A nanobody against an Asgard Roadblock/LAMTOR2 domain-containing protein

The target is a Roadblock/LAMTOR2 domain-containing protein from the Asgard group: MSLSGQQIEEMLREFESNTEGVLGCSIIYAKDALLLAESSQQFERLVIQWLSEKMLSLAKESLQQLMKEYTLMSVTIEEKDHFVYLRPIGEEYYAVIITTKEENRGLLEHNIKRLLQRLTPMMVT

Our starting nanobody, numbered sequentially along its chain, is: EVQLVESGGGVVQPGGSLRLSCVASRITSNLDIAAWYRQTPGNQRDWLATIIRPDLTFYADSVKGRFTVSRDNAKNTVYLQMNSLRPEDTALYYCRDVKYGYWGQGTLVTVSS

Predicted starting complex, target first:
């Protein structure tokens, strides 16, 4: 295992452990939703891959119908008690983040932004 | 018509080692993102490891510490070094070009005494 791969996996585990409300965090390859890394095994790999593929396909197809040009910055699914976030890491990867609903949504979003800022230079070379 | 060619499979005793190879033509792929999978009869293909150019690697928990993926860019080849092999590692092993979705035909690994 490369040093960078181990660092990425540890970073995801620390993010989950140190950020209240995070149930899981994964990195996928954008083109086919291949799961590359995950913070924990709370969610099945195939489920994360399937959901990521569907979220990306729906978002991109929708934007193509609505916009001449677009840059996908996020996809968010909200249900009664949870959020599912899909956020770009450079041009080829996405983070998939599953959370409870925390009253301090601003702090959660800040911590997500910080994680993505740290991940991007490690995934893009 | 074959985009990827795996080789290196064979019969080995428990505790043994094998190195698998996956070769692509540069016309069809530079193997920028390549992955290894394995499959037993009646089951879906299981992901084992991914290598992203130049050398970023990720592993399934079931093979961490025993398997290593690597690349030789001069030969346009990706390898899977398998150590401490167990009977449950017996499977057909596939290489996949993740960027383009190509699969090889697979190479058989049998771990038995």
């Amino acid at each position: 295992m490369s040093l960078s791969g181990q660092q990425i996996e540890e970073m995801l585990r620390e993010f989950e452990s140190n950020t209240e409300g995070v149930l899981g965090c994964s990195i996928i390859y954008a083109k086919d939703a291949l799961l590359l890394a995950e913070s924990s095994q709370q969610f099945e790999r195939l489920v994360i891959q399937w959901l990521s593929e569907k979220m990306l396909s729906l978002a991109k197809e929708s934007l193509q119908q609505l916009m001449k040009e677009y840059t996908l910055m996020s996809v968010t699914i909200e249900e009664k008690d949870h959020f599912v976030y899909l956020r770009p890491i450079g041009e080829e990867y996405y983070a998939v983040i599953i959370t409870t609903k925390e009253e301090n949504r601003g702090l959660l979003e800040h911590n997500i932004k910080r994680l993505l800022q740290r991940l991007t230079p490690m995934m893009v070379t | 018509e074959v985009q990827l060619v795996e080789s290196g499979g064979g019969v080995v005793q428990p505790g043994g080692s094998l190195r698998l190879s996956c070769v692509a033509s540069r016309i069809t792929s530079n193997l920028d993102i390549a992955a290894w999978y394995r499959q037993t009869p009646g089951n879906q293909r299981d992901w084992l490891a991914t290598i992203i150019r130049p050398d970023l690697t990720f592993y399934a928990d079931s093979v961490k510490g025993r398997f290593t993926v690597s690349r030789d860019n001069a030969k346009n080849t990706v390898y899977l070094q398998m150590n401490s092999l167990r009977p449950e590692d017996t499977a057909l092993y596939y290489c996949r070009d993740v960027k383009y979705g190509y699969w090889g035909q697979g190479t058989l690994v049998t771990v038995s005494s």

Every structure and binding outcome here is a computed prediction, and none comes from an experiment.

1. We begin with I52L and L56F, both in the binder's CDR2, and predicted binding is greatly reduced. In the starting design, Ile52 rests against the target's strand residues Leu36 and Tyr93, while Leu56 meets its helical Ser4, Ile8 and Met123. The mutant cannot be placed reliably. Both edits keep a hydrophobic side chain, so shape or bulk may be at fault, though we cannot say at which position.

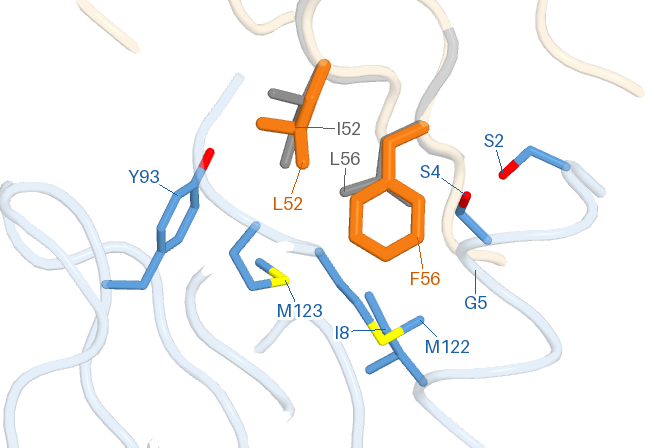
I52L and L56F are laid onto the earlier pose near the target's Ile8, Tyr93 and Met123, with old side chains gray, new ones orange and target residues blue. In every panel, a dashed line is a polar contact in that particular model; the text follows the consensus of the predictions, so the two can differ.

2. P54K, also in CDR2, gives a predicted gain. The binder's proline only grazes Thr125 at the end of the target chain, and the lysine finds no lasting partner, so the contacts do not explain the result. Removing proline's ring may let the loop settle differently. This mutant becomes the current lead, and we carry Lys54 forward.

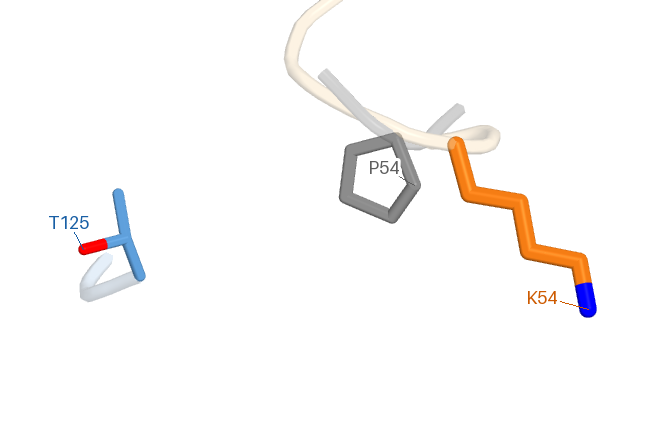
P54K is shown beside the target's Thr125.

3. Moving to CDR1, I33H is predicted to be very damaging. The binder's Ile33 lies against the target's Tyr29, and with histidine there we get no dependable pose. Trading an aliphatic side chain for a polar ring might disturb that contact, at least with these neighbors. The current lead stays.

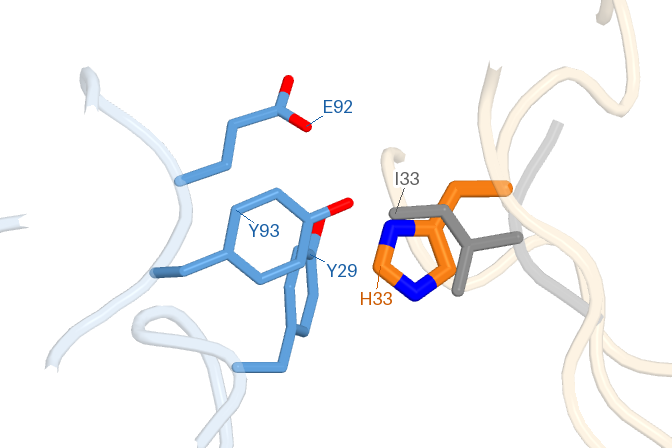
I33H is shown with the target's Tyr29, Glu92 and Tyr93.

4. Now we combine I33H with L56I, and predicted binding is reduced relative to the current lead. The binder's His33 touches the target's Tyr29, as isoleucine does, and adds both contact and a hydrogen bond with Tyr93. Its Ile56 meets the target's Ser4 and Ile8, where leucine meets Ser4 and Met123. The binder also gains a salt bridge from Arg53 to the target's Glu92, and hydrogen bonds from Lys54 to the backbone of the target's Pro121 and Met122. These additions look favorable and leave the loss unexplained. We keep neither edit.

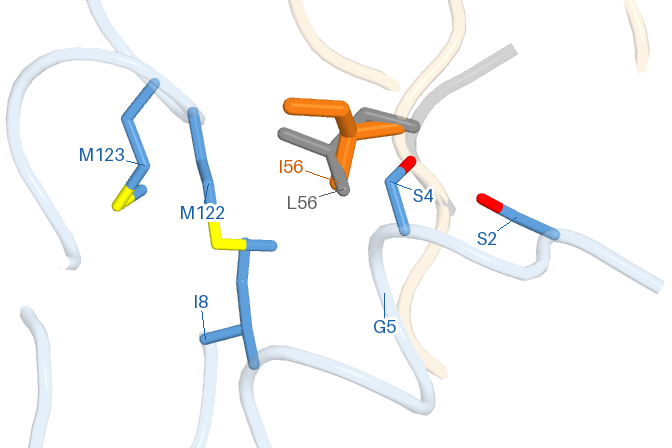
L56I is shown near the target's Ser4, Ile8 and Met123.

5. F58Y together with Y59S brings a large predicted loss. In CDR2 of the current lead, Phe58 sits against the target's helical Gly5 and Ile8 and its strand residues Leu36 and Ala37. The binder's Tyr59 has no consistent partner. The mutant's pose is uncertain. A hydroxyl could be awkward in that nonpolar patch, but we cannot exclude a cost from the serine.

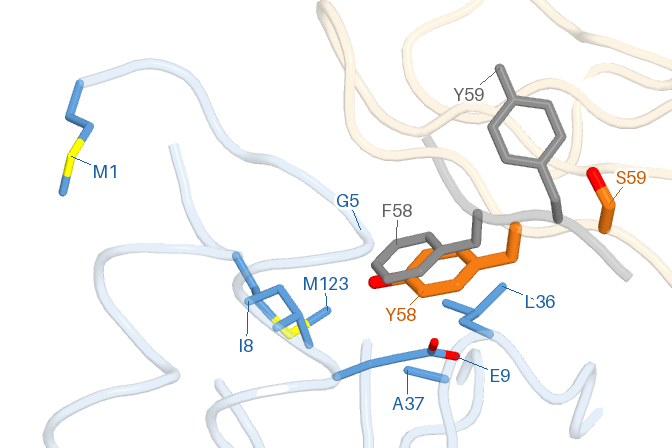
F58Y and Y59S are shown with the target's Met1, Gly5, Ile8, Leu36 and Ala37.

6. Next we pair I33H with V98H in CDR3, and predicted binding is greatly improved. The binder's His33 extends isoleucine's contact with the target's Tyr29 to Tyr93, with which it forms a hydrogen bond. His98 keeps valine's contacts with the target's Tyr29 and Leu34, and also touches and hydrogen-bonds to Asp32. Elsewhere, the binder's Arg53 forms a salt bridge with the target's Glu92 and its Lys54 reaches the target's Thr125. Its Arg96 and Lys99 give up their bonds to the target's Asp32 and Lys31, respectively.

Histidine offers both a flat face and hydrogen-bonding nitrogens, which seems to suit this mixed surface. Adding V98H turns the loss seen with I33H alone into a gain, although we have not seen V98H by itself. Both histidines join the current lead.

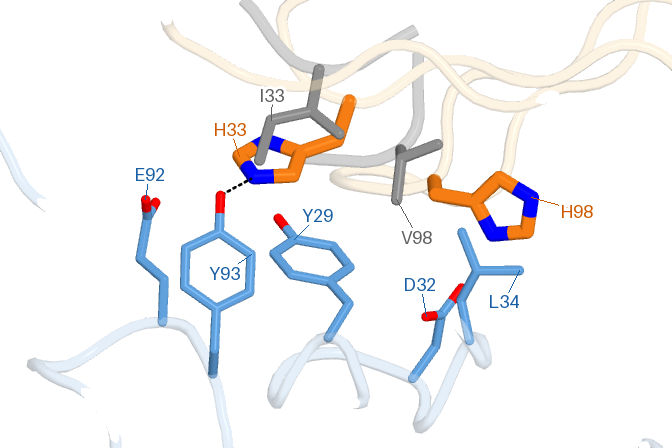
V98H and I33H are shown with the target's Tyr29, Asp32, Leu34 and Tyr93.

7. With L56F and F58Y, predicted binding is sharply reduced. In the current lead, Leu56 touches the target's Ser4 and Ile8, and Phe58 shares Ile8 while covering Gly5, Leu36 and Ala37. No trustworthy pose emerges for the mutant. Enlarging two side chains against the same helix may crowd it, and the current lead is unchanged.

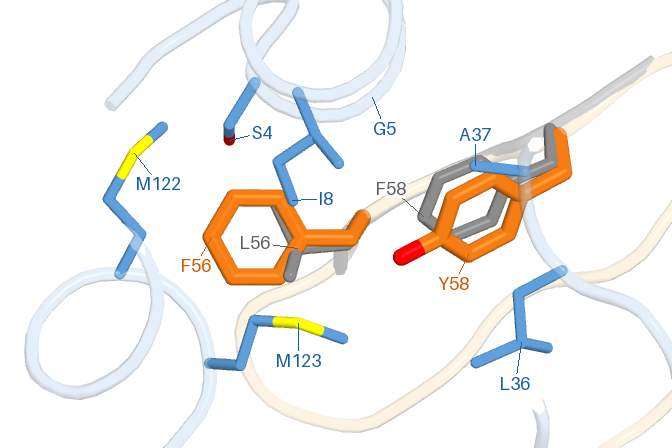
F58Y and L56F are laid onto the earlier pose beside the target's Ser4, Gly5, Ile8 and Leu36.

8. The combination of F58Y and K99F is predicted to be highly damaging. The binder's Lys99, in CDR3, only brushes the target's Tyr29 and Lys31, whereas its Phe58 fills the nonpolar patch around the target's Ile8 and Leu36. Again we have no reliable pose. Tyr58 recurs in these losses and is a suspect, but removing a positive charge could also matter.

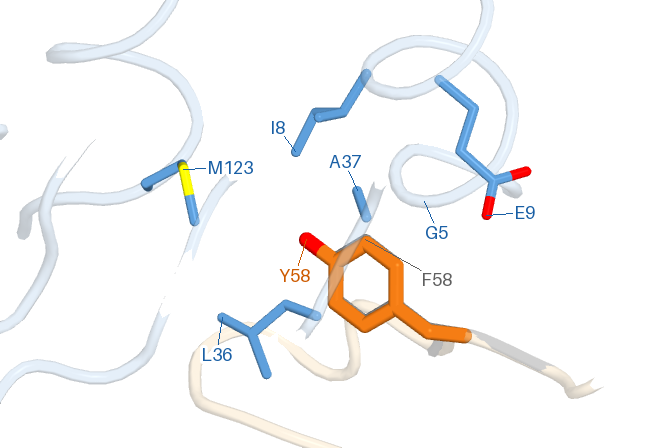
F58Y is laid onto the earlier pose among the target's Gly5, Ile8, Leu36 and Ala37.

9. For Y100K in CDR3, we see a large predicted loss. Neither the tyrosine nor the lysine holds a contact with the target, so the effect appears indirect. The binder loses contacts from His33, Ile52 and Arg53 to the target's Tyr93, Leu36 and Glu92, respectively. Its framework Trp47 picks up the target's Leu34 and Leu36, and its Arg53 bonds to the backbone of the target's Met123. Tyr100 may help support the binding loops, and it stays.

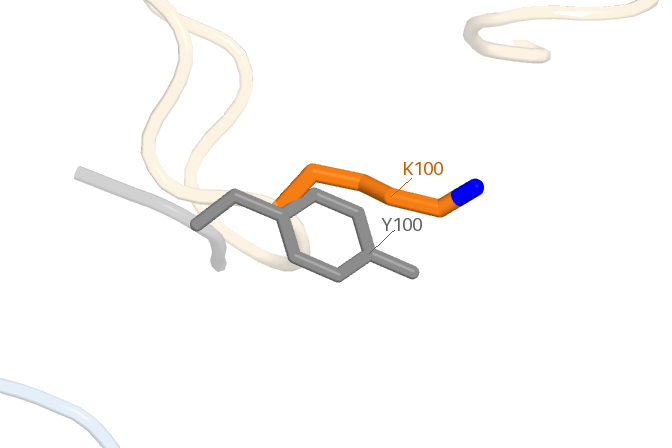
Y100K is shown with no target residue close enough to be drawn.

10. H33V with H98Y leaves predicted binding much reduced. The binder's two histidines flank the target's Tyr29 and hydrogen-bond to its Tyr93 and Asp32. Valine cannot supply such a bond, and tyrosine holds its polar group farther out than histidine does. Either could matter, but the mutant's placement is too uncertain to tell us more.

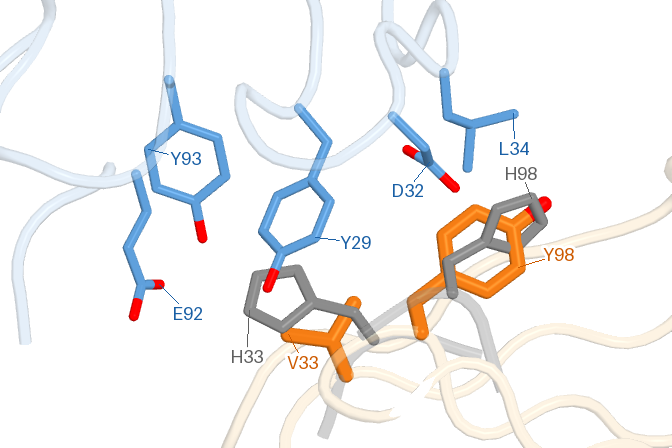
H98Y and H33V are shown with the target's Tyr29, Asp32, Leu34 and Tyr93.

11. At the same positions, H33M and H98L are predicted to be strongly damaging. The binder's Met33 keeps the target's Tyr29 but loses Tyr93, and its Leu98 keeps the target's Tyr29 and Leu34 but loses Asp32. Both hydrogen bonds disappear, and contacts elsewhere reshuffle, with the binder's Ile52 leaving the target's Leu36. We can infer that hydrophobic contact alone does not replace the histidine pair, which we retain.

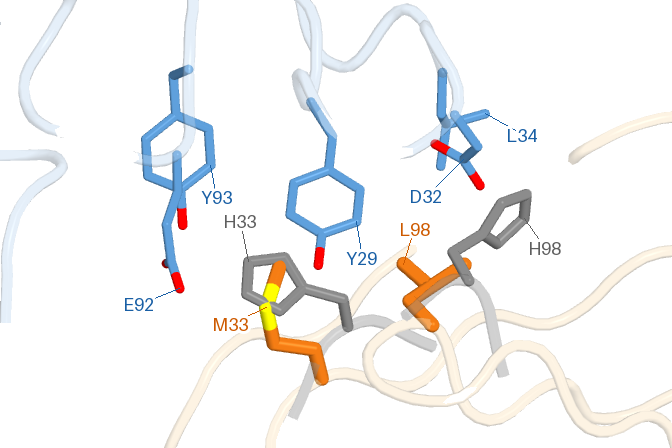
H98L and H33M are shown with the target's Tyr29, Asp32, Leu34 and Tyr93.

12. We now take F58Y alone, and the result is a large predicted loss. The binder's Phe58 spans the target's Gly5, Ile8, Leu36 and Ala37, and adding one hydroxyl leaves us without a credible pose. The patch probably lacks room or a bonding partner for it. This edit could account for the losses in mutants 5, 7 and 8, so they tell us little about their other edits.

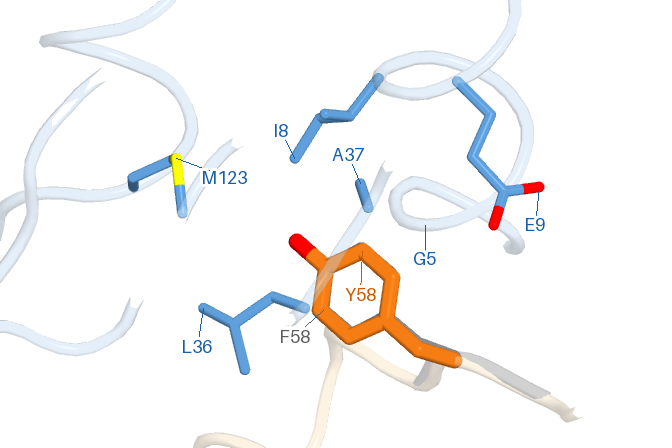
F58Y is laid onto the earlier pose with the target's Gly5, Ile8, Glu9, Leu36 and Ala37.

13. Back in CDR1, H33D greatly reduces predicted binding. The binder's Asp33 still touches the target's Tyr29 and hydrogen-bonds to both Tyr29 and Tyr93. However, it loses histidine's broader contact with Tyr93 and puts a negative charge near the target's Glu92. The binder's Arg96 regains its salt bridge with the target's Asp32, while its Ile52 and Arg53 lose contacts. Charge repulsion and the missing ring plausibly outweigh the added bonds, so His33 stays.

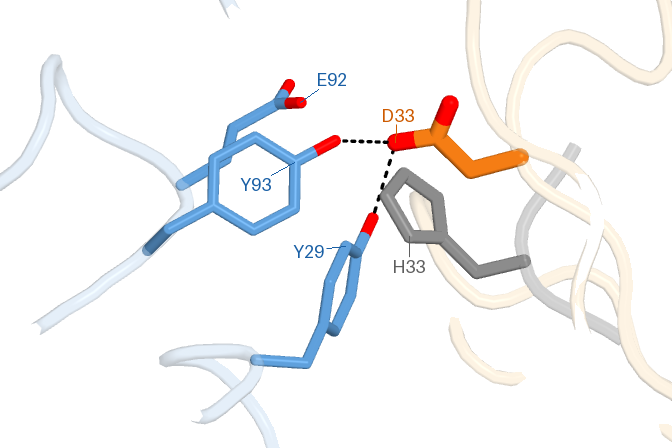
H33D is shown with the target's Tyr29, Glu92 and Tyr93.

14. L56I and K99R together are predicted to be advantageous. The binder's Ile56 meets the target's Ser4 and Ile8 just as leucine does. Its Arg99 exchanges lysine's glancing contacts for a salt bridge with the target's Glu92. Meanwhile, the binder's Thr57 gains backbone hydrogen bonding with the target's Ser2, and its Phe58 reaches the target's Glu9. Arginine's reach toward an acidic loop and a better-seated CDR2 could both contribute, and we cannot divide the credit. This mutant becomes the current lead.

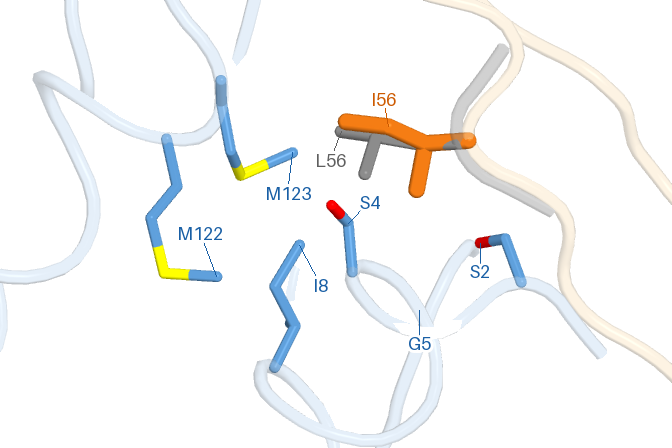
L56I is shown with the target's Ser2, Ser4, Gly5 and Ile8.

15. With I56Q, predicted binding is heavily reduced. The binder's glutamine gives up isoleucine's contacts with the target's Ser4 and Ile8 and hydrogen-bonds to the backbone of Met122. The pose moves, costing the binder's Lys54 its bonds to the backbone of the target's Pro121 and Met122, and its Thr57 a bond to the target's Ser2. An aliphatic side chain seems to seat this loop better, and Ile56 remains.

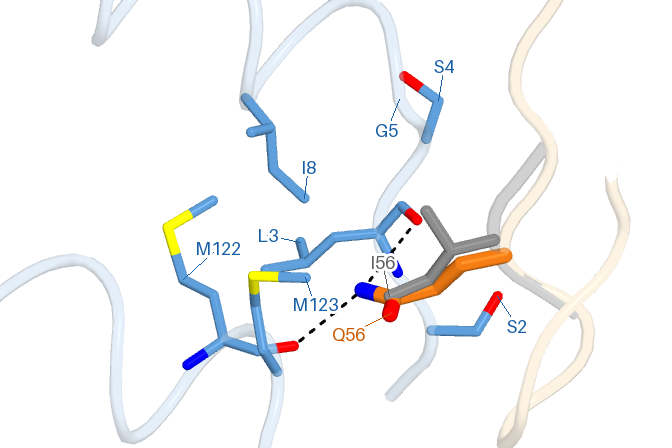
I56Q is shown with the target's Ser2, Ser4, Ile8 and Met122.

16. F58H produces a large predicted loss. The binder adopts a different pose, with His58 bonded to the backbone of the target's Gln41 and touching Gln42, in place of phenylalanine's contacts around the target's Ile8 and Leu36. Histidine is smaller than phenylalanine and tyrosine is larger, yet both fare badly, which suggests that this patch disfavors polar rings.

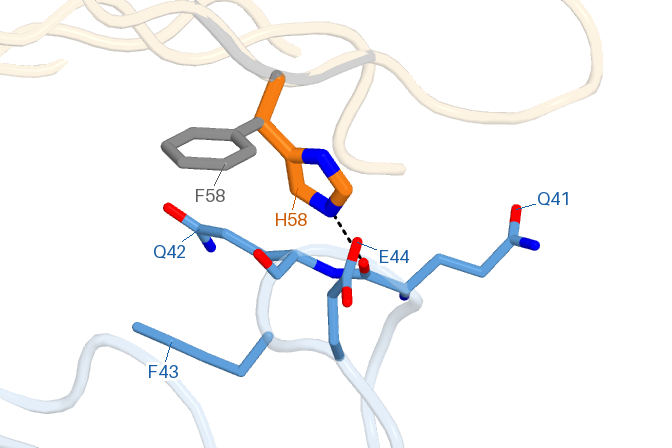
F58H is shown near the target's Gln41 and Gln42, with the old binder laid onto the new pose.

17. Together, I56T and H98V are predicted to be severely damaging. In the current lead, Ile56 leans on the target's Ser4 and Ile8, while His98 touches its Tyr29, Asp32 and Leu34. Threonine offers less nonpolar surface, and valine cannot make histidine's hydrogen bond to Asp32. Both are plausible costs, but the pose is unreliable and we cannot separate them.

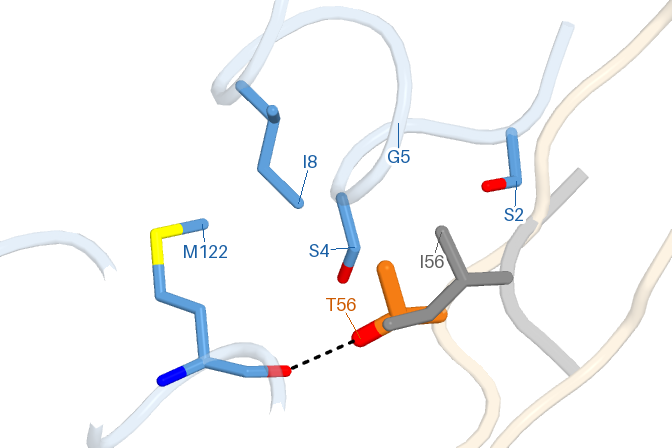
I56T is shown with the target's Ser4, Gly5 and Ile8.

18. I52L on its own is a predicted loss. The binder's leucine touches the target's Leu36 and Tyr93, as isoleucine does. Its Lys54 gains contact with the target's Met123, but its Arg53 loses close contact with the target's Glu92, and its Thr57 loses a bond to the target's Ser2. Moving the side chain's branch point may nudge CDR2, so we keep Ile52.

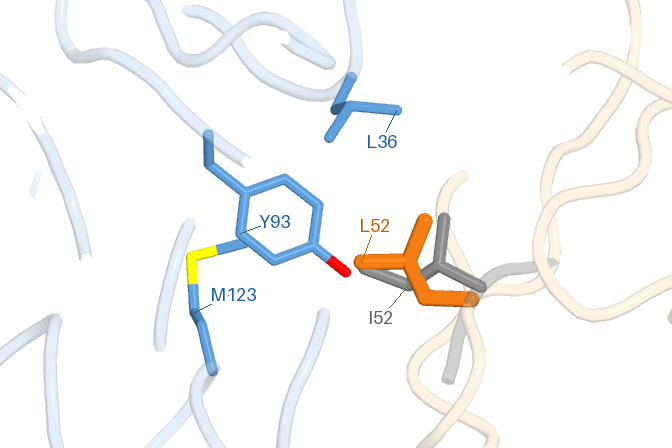
I52L is shown with the target's Leu36, Tyr93 and Met123.

The best design overall is mutant 14, carrying I33H, P54K, L56I, V98H and K99R. Its interface is modelled with confidence, and its predicted binding is greatly improved over the start.

Its sequence is: EVQLVESGGGVVQPGGSLRLSCVASRITSNLDHAAWYRQTPGNQRDWLATIIRKDITFYADSVKGRFTVSRDNAKNTVYLQMNSLRPEDTALYYCRDHRYGYWGQGTLVTVSS

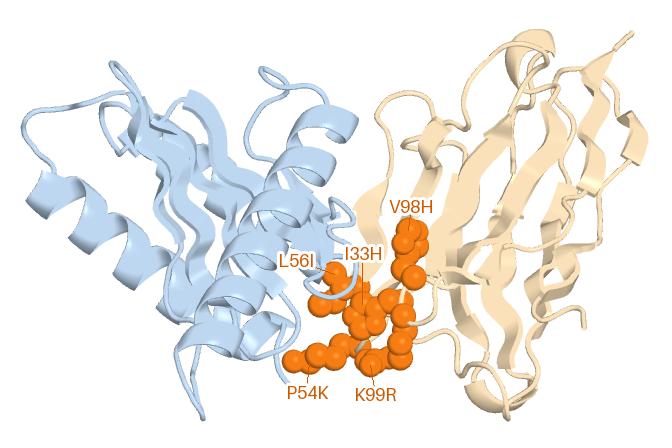
The whole final complex is shown with the target pale blue, the binder pale orange and the side chains that differ from the start as orange spheres.

So what does this target want? The predictions favor a nonpolar CDR2 surface, with Phe58 over the target's Gly5, Ile8, Leu36 and Ala37, Ile52 against its Leu36 and Tyr93, and isoleucine or leucine at binder position 56 against its Ser4 and Ile8. Around the target's Tyr29, they favor the binder's His33 and His98 as a pair, combining ring contact with hydrogen bonds to the target's Tyr93 and Asp32.

At the edges, the favored design sets Arg53 and Arg99 against the target's Glu92, with Lys54 and Thr57 bonding to the target backbone. Its framework Trp47, Asp61 and Lys64 meet the target's Arg45, Gln41 and Glu9, though no mutant tests them.

In the binder, the predictions argue against polar rings at 58, glutamine at 56, leucine at 52, a negative charge at 33, and introducing His33 without His98. They also favor keeping Tyr100, even though it has no lasting contact with the target.